Biochemist: This site on Drosophila acylphosphatase mixes greasy and aromatic side chains with charged ones, so a binder must cover the former without stranding the latter. We start with a helical minibinder of 92 residues.

The target is: MKSPSVATQTEKSALRTHGTKKTNVLQRPEPAKVSVVENQTVVIKSCEFEVFGIVKDVSFRHYTLRRAQKLGVRGWCMNSENGTILGLIQGNPRSFEAMRLWLTYTGSPTSRIDKCVFGPTTELVEFTFEEFTIRM

The starting binder is: QYSELKIEALELMKEIIRLKEKKEGLHEEMSELLEEFVKLEDTGDDKELDKAINKLKKVAEKIRPIIKQLYQKEKQLQKALQQQQQQQQQQQ

The two are predicted to dock like this:
């Protein structure tokens, strides 16, 4: 995640493929982990978003997909019935912040972003999406 | 002769264009900084990554007031054009 040595230990390591939560010790609730400690569980931030403005017919979803892919952000986005862009982003804390800044202040080249509203940020121990996708 | 509303609309249009050009330059800077951040994720330490995020935030702070000013000026332009249209209808 941060340095090559940390990335090596957190990247696809056996720490986090999925099995820990299947061990039937579920009497313990699984709270969102809130801290990132070197050489430990990766913290993934997650939130929903809605982008307002001139964002339909300006390739916004395509540019969102490309930016997410470069940042290692997963989730989805779609056109809403009201002409906004809806979606969800997940990423490590820095990539998550960079993606939020792009959604709020940059967007696609011909778009006009009037505002971007984010839902509550949750912290996860792992991604819950395999990639970033464009939904219908 | 030019009406006061037509002069106001033209000045608002000029300011909107100026603000859009300034925002476009900042968007280019933001895009360059985002590419720098992505490259640093491969090799940079925590402090270099944090600096890269702070650079993005600084550019965002410059863009934020421009977005607000554009919203306000475009709204004012819409009002001026509506009032100009109403005056022209009354002259018929």
């Amino acid at each position: 995640m941060k340095s090559p040595s940390v990335a090596t230990q957190t990247e696809k390591s056996a720490l986090r493929t999925h099995g820990t939560k299947k061990t039937n010790v579920l009497q313990r609730p699984e709270p969102a982990k809130v801290s990132v400690v070197e050489n430990q569980t990766v913290v993934i931030k997650s939130c929903e978003f809605e982008v307002f403005g001139i964002v339909k017919d300006v390739s916004f979803r395509h540019y969102t997909l490309r930016r997410a892919q470069k940042l290692g952000v997963r989730g989805w986005c779609m056109n809403s019935e009201n002409g906004t862009i809806l979606g969800l982003i997940q990423g490590n804390p820095r990539s998550f912040e960079a993606m939020r800044l792009w959604l709020t202040y940059t967007g696609s080249p011909t778009s006009r972003i009037d505002k971007c509203v984010f839902g509550p940020t949750t912290e996860l121990v792992e991604f819950t999406f395999e990639e970033f996708t464009i939904r219908m | 002769q030019y009406s006061e509303l037509k002069i106001e609309a033209l000045e608002l249009m000029k300011e909107i264009i100026r603000l859009k050009e300034k925002k476009e330059g900042l968007h280019e800077e933001m895009s360059e900084l985002l590419e720098e951040f992505v490259k640093l994720e491969d090799t940079g330490d925590d402090k270099e990554l944090d600096k890269a995020i702070n650079k993005l935030k600084k550019v965002a702070e410059k863009i934020r007031p421009i977005i607000k000013q554009l919203y306000q000026k475009e709204k004012q332009l819409q009002k001026a054009l509506q009032q100009q249209q109403q005056q022209q209808q009354q002259q018929q």

Structural biologist: Every structure and binding effect here is a prediction model's educated guess, not a measurement. Each mutant is built on and compared with the baseline, the best design so far.

Biochemist: How do G25P, L34M and D46Y change affinity?

Structural biologist: They probably leave it unchanged. In the binder's first helix, Leu34 touches the target's Arg67 and Trp102, whereas methionine reaches Ala98, Leu101 and Trp102. In its second helix, Tyr46 lies against the target's Arg94, replacing a salt bridge. Pro25 makes no lasting contact. Gains and losses may cancel.

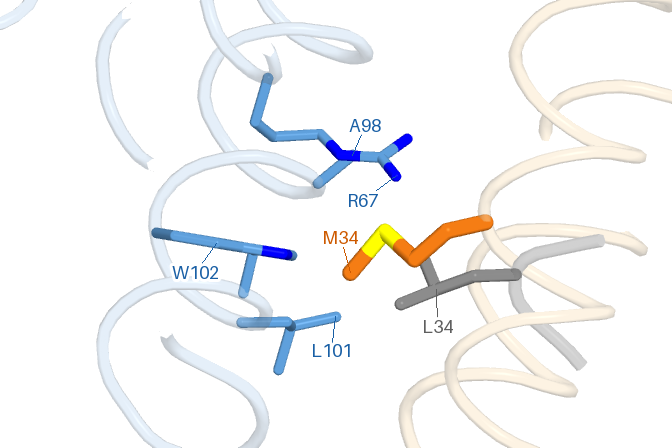
L34M beside the target's Arg67, Ala98, Leu101 and Trp102, with the old side chain gray, the new one orange and target residues blue. Here and below, any dashes link polar atoms that lie close in one sampled model; the discussion ignores those that don't recur across predictions.

Biochemist: Might the L34V, E35S, G44D mutant bind more poorly?

Structural biologist: Yes, much poorer binding is expected, with no reliable placement on the target. Valine shortens the binder's hydrophobic reach, and serine cannot reproduce Glu35's salt bridges to the target's Arg67 and Lys70. Either could matter, as could the change in the binder's loop.

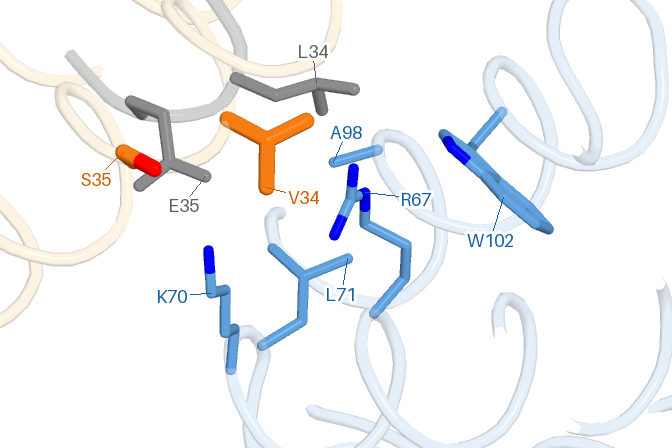
L34V and E35S with the target's Arg67, Lys70 and Trp102.

Biochemist: Will the target be bound less tightly after E35D, F37Q and A60K?

Structural biologist: Yes, far less tightly, the model predicts, and again it finds no convincing arrangement. The binder's Phe37 normally nestles among the target's Leu71, Arg94, Ser95 and Ala98, and its Ala60 sits against the target's Tyr105. Polar replacements plausibly suit neither spot, and the acid at 35 shortens too.

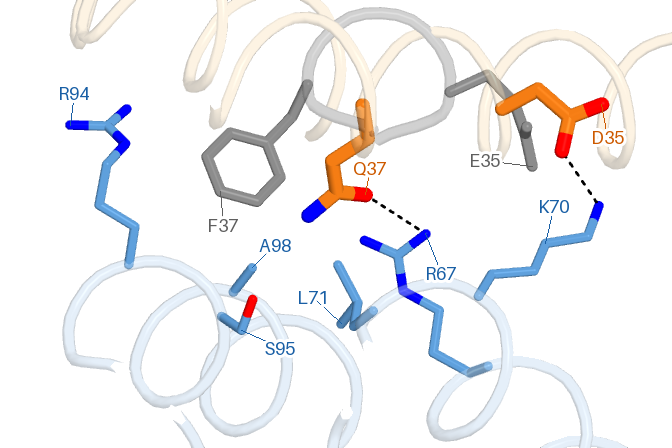
F37Q and E35D with the target's Arg67, Lys70, Leu71 and Arg94.

Biochemist: What do M30V, D42Q and R64Y do to affinity?

Structural biologist: They probably lower it sharply. The binder's Arg64 rests against the target's Tyr105, but tyrosine only grazes that ring, Ile113 and Asp114. Val30 remains marginal and Gln42 is uninvolved. The binder's Val38, Lys57 and Ile67 also lose contacts, suggesting a wider disturbance.

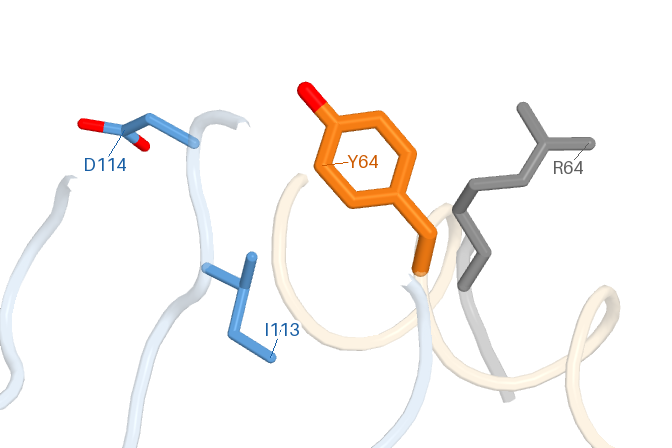
R64Y near the target's Ile113 and Asp114, with the old binder overlaid on the new pose.

Biochemist: Might F37W, G44E and K57R weaken binding?

Structural biologist: Yes, it should be far weaker. The binder's Trp37 keeps most of phenylalanine's partners but loses the target's Ala98, so the larger ring may fit badly. Arg57 adds a salt bridge to the target's Glu97, apparently without compensating, and Glu44 stays out of contact.

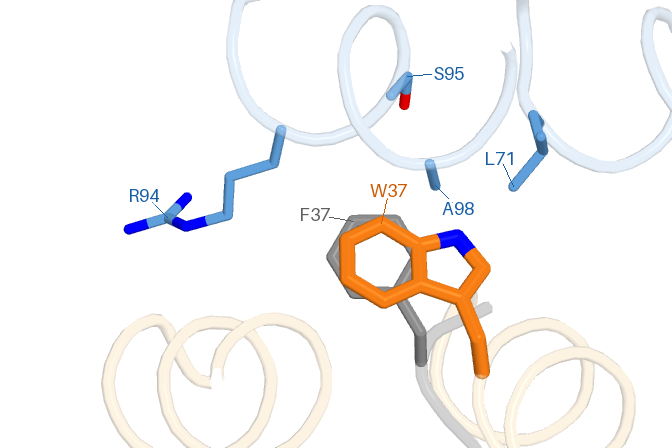
F37W among the target's Leu71, Arg94, Ser95 and Ala98.

Biochemist: Will the hold be looser after E35D, K57L and R64F?

Structural biologist: Yes, much looser in the prediction. Yet the binder's Asp35 still pairs with the target's Arg67 and Lys70, and Phe64 still meets Tyr105. Leu57 moves from the target's Glu97 to Leu101, and the binder's Ile67 leaves Tyr105. These contacts hardly explain so large a drop.

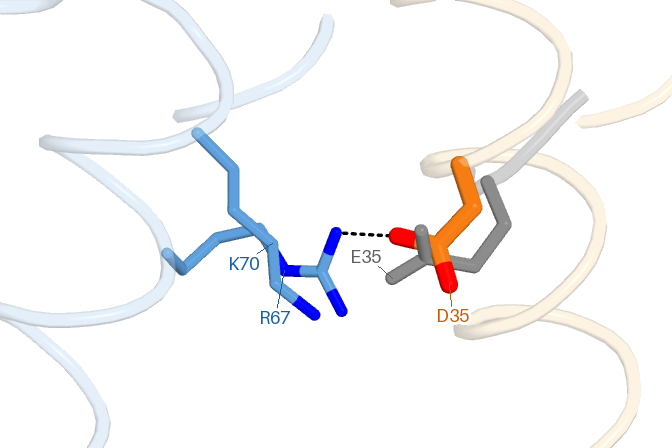
E35D with the target's Arg67 and Lys70.

Biochemist: How do Y71Q and K75R affect affinity?

Structural biologist: They probably raise it. The binder's Tyr71 has no steady partner, whereas glutamine's amide forms a hydrogen bond with the backbone of the target's Asp114, in a strand. Position 75 makes no lasting contact either way. The new bond is the likelier cause, though untested alone. Both substitutions enter the baseline.

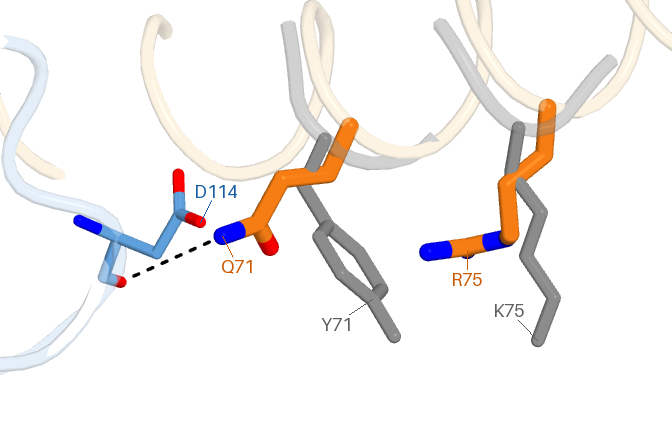
Y71Q and K75R with the target's Asp114.

Biochemist: Might the M13E, L34M, E74L mutant bind more poorly?

Structural biologist: Yes, poorer binding is expected. Leucine removes the salt bridge from the binder's Glu74 to the target's Arg112. Met34 shifts toward the target's Ala98 and Leu101 as before, and the binder's His27 loses its hydrogen bond to the target's Tyr105 backbone. Glu13 has no partner.

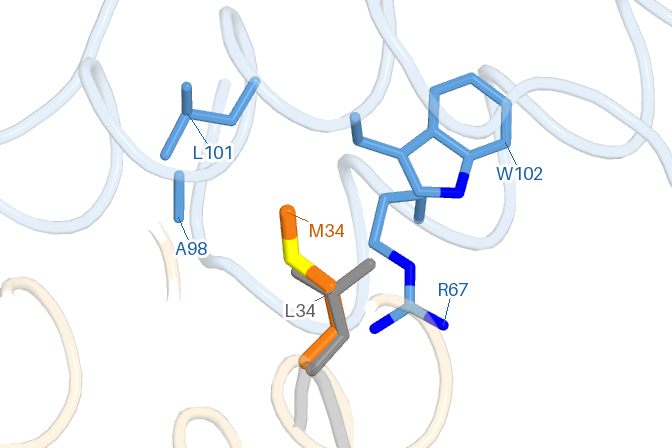
L34M with the target's Arg67, Ala98, Leu101 and Trp102.

Biochemist: Will binding be less tight after E74L and Q78R?

Structural biologist: Yes, less tight, by prediction. Neither new side chain engages the target, so the bridge to its Arg112 goes unreplaced, and the binder's Met30 slips off the target's Leu101. Both losses recur from the previous mutant and may contribute.

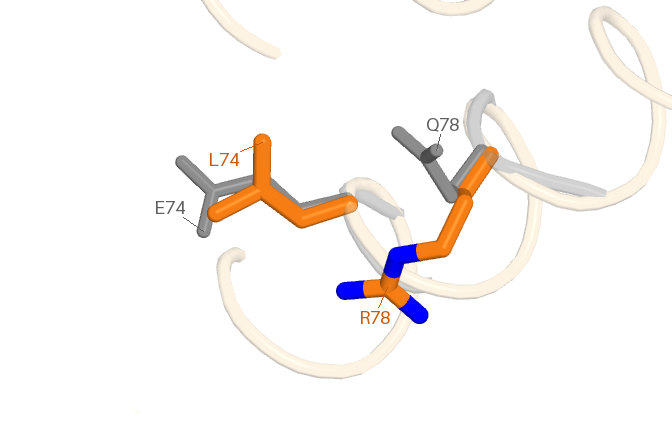
E74L and Q78R, with the old binder overlaid on the new pose and no target residue near enough to draw.

Biochemist: How do A60R and Q71M change affinity?

Structural biologist: They probably lower it. The binder's Arg60 gains a salt bridge to the target's Glu97 and touches Leu101 and Tyr105, but Met71 cannot keep the hydrogen bond to Asp114. The binder's Arg64 and Glu74 also lose their partners, perhaps because the bulkier arginine nudges their helix.

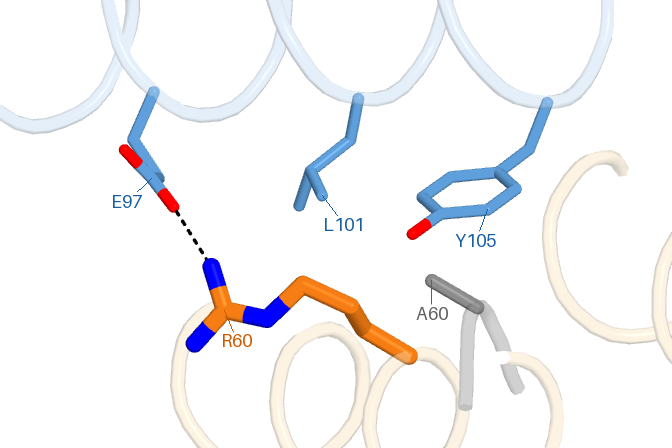
A60R with the target's Glu97, Leu101 and Tyr105.

Biochemist: Might V38L, A60P and E74L give poorer binding?

Structural biologist: No; it should be similar. The binder's Leu38 adds the target's Leu71 to its Lys70 contact, and compact Pro60 stays against Tyr105, although proline usually strains helices. The target's Arg112 and Lys70 lose their salt bridges. Extra hydrophobic contact may offset that, so neither bridge looks indispensable.

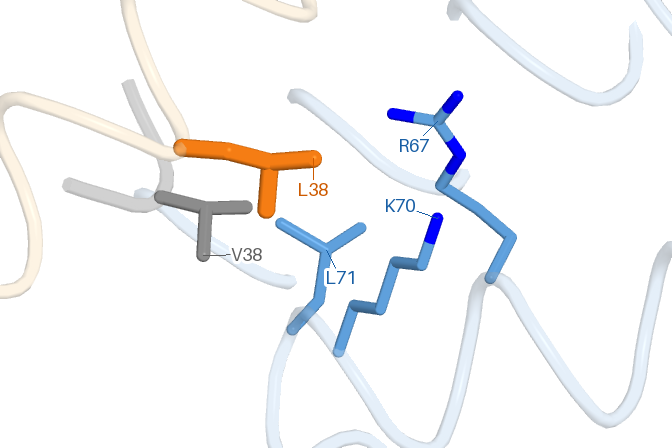
V38L with the target's Arg67, Lys70 and Leu71.

Biochemist: Will the target be held less tightly after L49A and Q78R?

Structural biologist: No, about equally tightly in the model. The binder's Ala49 still touches the target's Arg94, and Arg78 remains unengaged. The binder's Glu41 swaps a hydrogen bond to the target's Ser95 for a salt bridge to Arg94, while Glu74's bridge lapses. Leucine's bulk seems dispensable at 49.

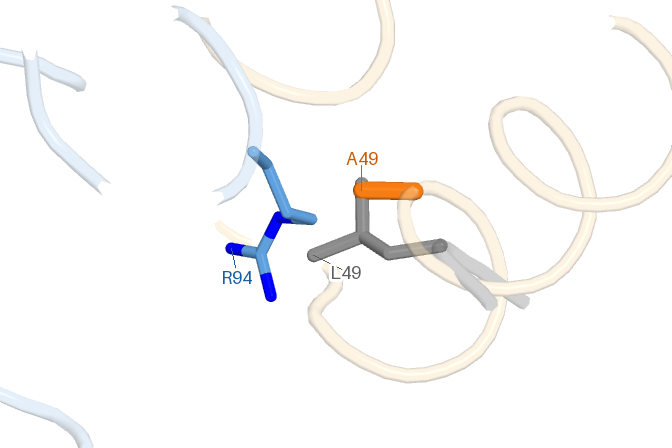
L49A beside the target's Arg94.

Biochemist: What happens to affinity with V38I and Q71A?

Structural biologist: It probably falls. Like leucine, the binder's Ile38 reaches the target's Lys70 and Leu71. Ala71, however, loses the bond to the target's Asp114, and the binder's His27 and Glu74 lose polar contacts too. Together with Q71M, this suggests the amide matters.

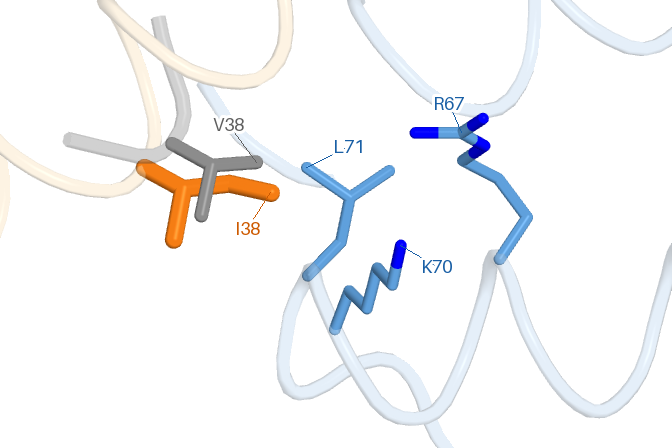
V38I with the target's Arg67, Lys70 and Leu71.

Biochemist: Might the K20E, S31N, E41M mutant bind more poorly?

Structural biologist: No; it should bind better. The binder's Met41 gives up the hydrogen bond to the target's Ser95 and settles against Leu71, a natural hydrophobic partner. Ser31 only brushes the target's Thr106, but asparagine hydrogen-bonds to Arg67. Glu20 puts an acid just within reach of the target's Arg112, and the binder's Leu56 now meets Ala98. The credit cannot be divided, and all three substitutions join the baseline.

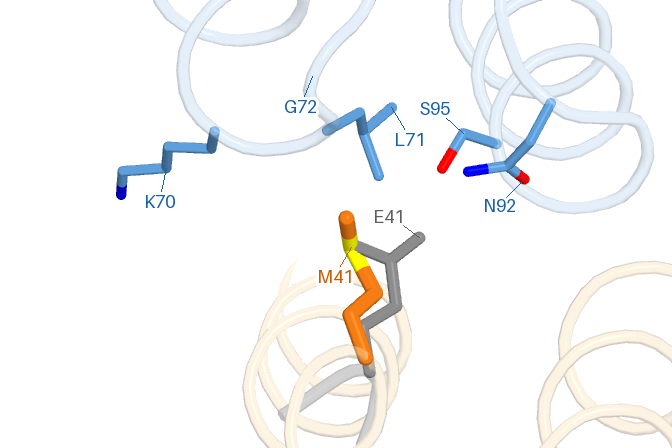
E41M with the target's Lys70, Leu71, Gly72, Asn92 and Ser95.

Biochemist: Will binding be less tight after E35D, F37W and V38L?

Structural biologist: Yes, far less tight, as modelled. The binder's Asp35 keeps its salt bridges, but Trp37 again misses the target's Ala98. Leu38 reaches the target's Leu71 while the binder's Met41 loses it, which suggests crowding. Every mutant carrying Asp35 or Trp37 has fared badly, though neither appears alone.

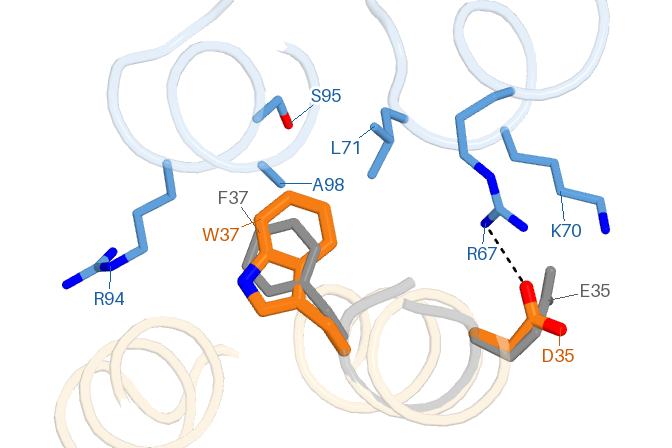
F37W and E35D with the target's Arg67, Lys70, Leu71 and Ala98.

Biochemist: How do N31E and A60W change affinity?

Structural biologist: They probably lower it greatly. The binder's Glu31 forms a salt bridge with the target's Arg67 and a hydrogen bond with Trp102, while Trp60 covers Leu101 and hydrogen-bonds to Tyr105. Those attractive contacts don't explain the result. The binder's His27 does leave Thr106, and Leu56 leaves Ala98, so tryptophan may wedge the surfaces apart.

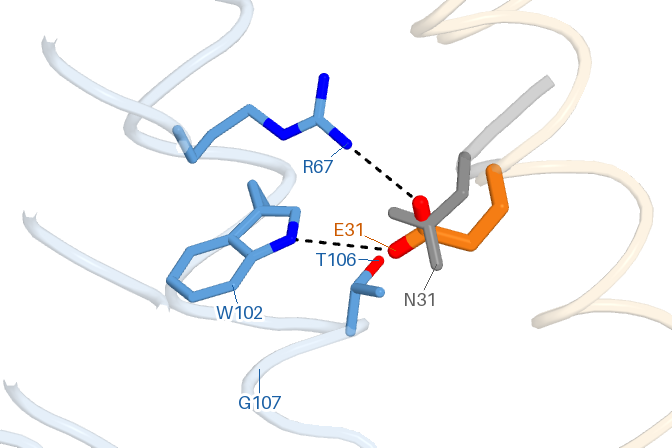
N31E with the target's Arg67, Trp102, Thr106 and Gly107.

Biochemist: Might K23R and E74F weaken binding?

Structural biologist: No; similar binding is expected. The binder's Arg23 brings a like charge close to the target's Arg112. Phe74 lies against that arginine in place of a salt bridge, and the binder's Glu20 takes over the charge pairing, which may balance the changes.

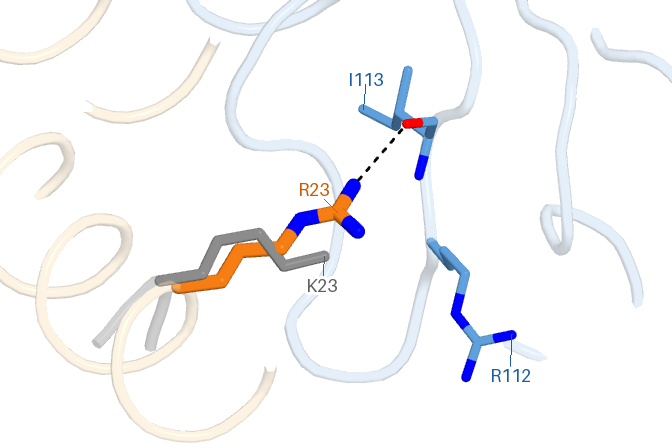
K23R near the target's Arg112 and Ile113.

Biochemist: Will the target be bound less tightly after V38H, D50S and A60I?

Structural biologist: Yes, far less tightly by prediction, with no trustworthy docking. Histidine puts a polar ring by the target's Lys70, serine gives up the binder's Asp50 bridge to Arg94, and branched isoleucine may crowd Tyr105. Any of these could be responsible.

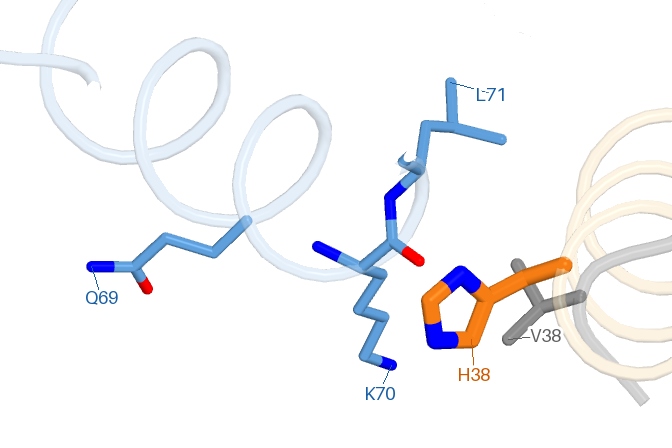
V38H, overlaid on the earlier design's pose, with the target's Gln69, Lys70 and Leu71.

Biochemist: What do L34D and E74Y do to affinity?

Structural biologist: They probably lower it steeply. The binder's Asp34 pairs with the target's Arg67 and hydrogen-bonds to Thr106, but abandons Trp102, and the binder's Asn31 loses Arg67. Tyr74 scarcely reaches the target's Arg112. Since phenylalanine is tolerated at 74, I suspect the cost of burying a charge at 34.

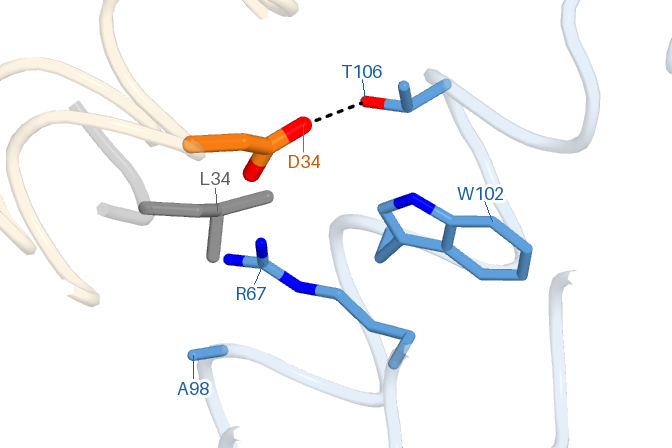
L34D with the target's Arg67, Ala98, Trp102 and Thr106.

Biochemist: Which design comes out best overall?

Structural biologist: The one carrying K20E, S31N, E41M, Y71Q and K75R. It has a confidently modelled interface and is predicted to bind far better than the start.

Its sequence is: QYSELKIEALELMKEIIRLEEKKEGLHEEMNELLEEFVKLMDTGDDKELDKAINKLKKVAEKIRPIIKQLQQKERQLQKALQQQQQQQQQQQ

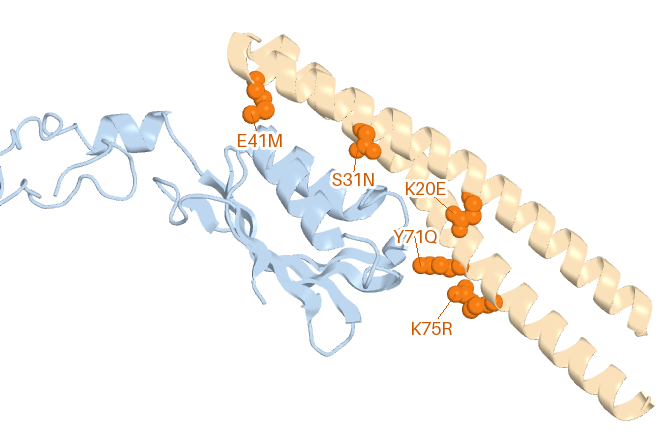
The final complex, with the target pale blue, the binder pale orange and side chains that differ from the start as orange spheres.

Biochemist: So what does this target want from a binder?

Structural biologist: The predictions favor a close-fitting hydrophobic center, though grouped substitutions leave each position's share uncertain. That means the binder's Leu34, or perhaps methionine, against the target's Trp102, Phe37 between Leu71 and Ala98, an aliphatic residue at 38 and Met41 on Leu71. The target's Tyr105 suits a compact residue at binder position 60, with Ile63 and Arg64 alongside.

Around that center, they favor Asn31 and Glu35 facing the target's Arg67 and Lys70, acids at 46 and 50 near Arg94, and His27 and Gln71 bonding to the target's backbone. Binder positions 46, 49 and 74 allow some latitude. They disfavor a charge at 34, a shorter side chain at 35, tryptophan or glutamine at 37, bulk at 60 and aromatics at 64, even where the substitution offers an appealing new contact.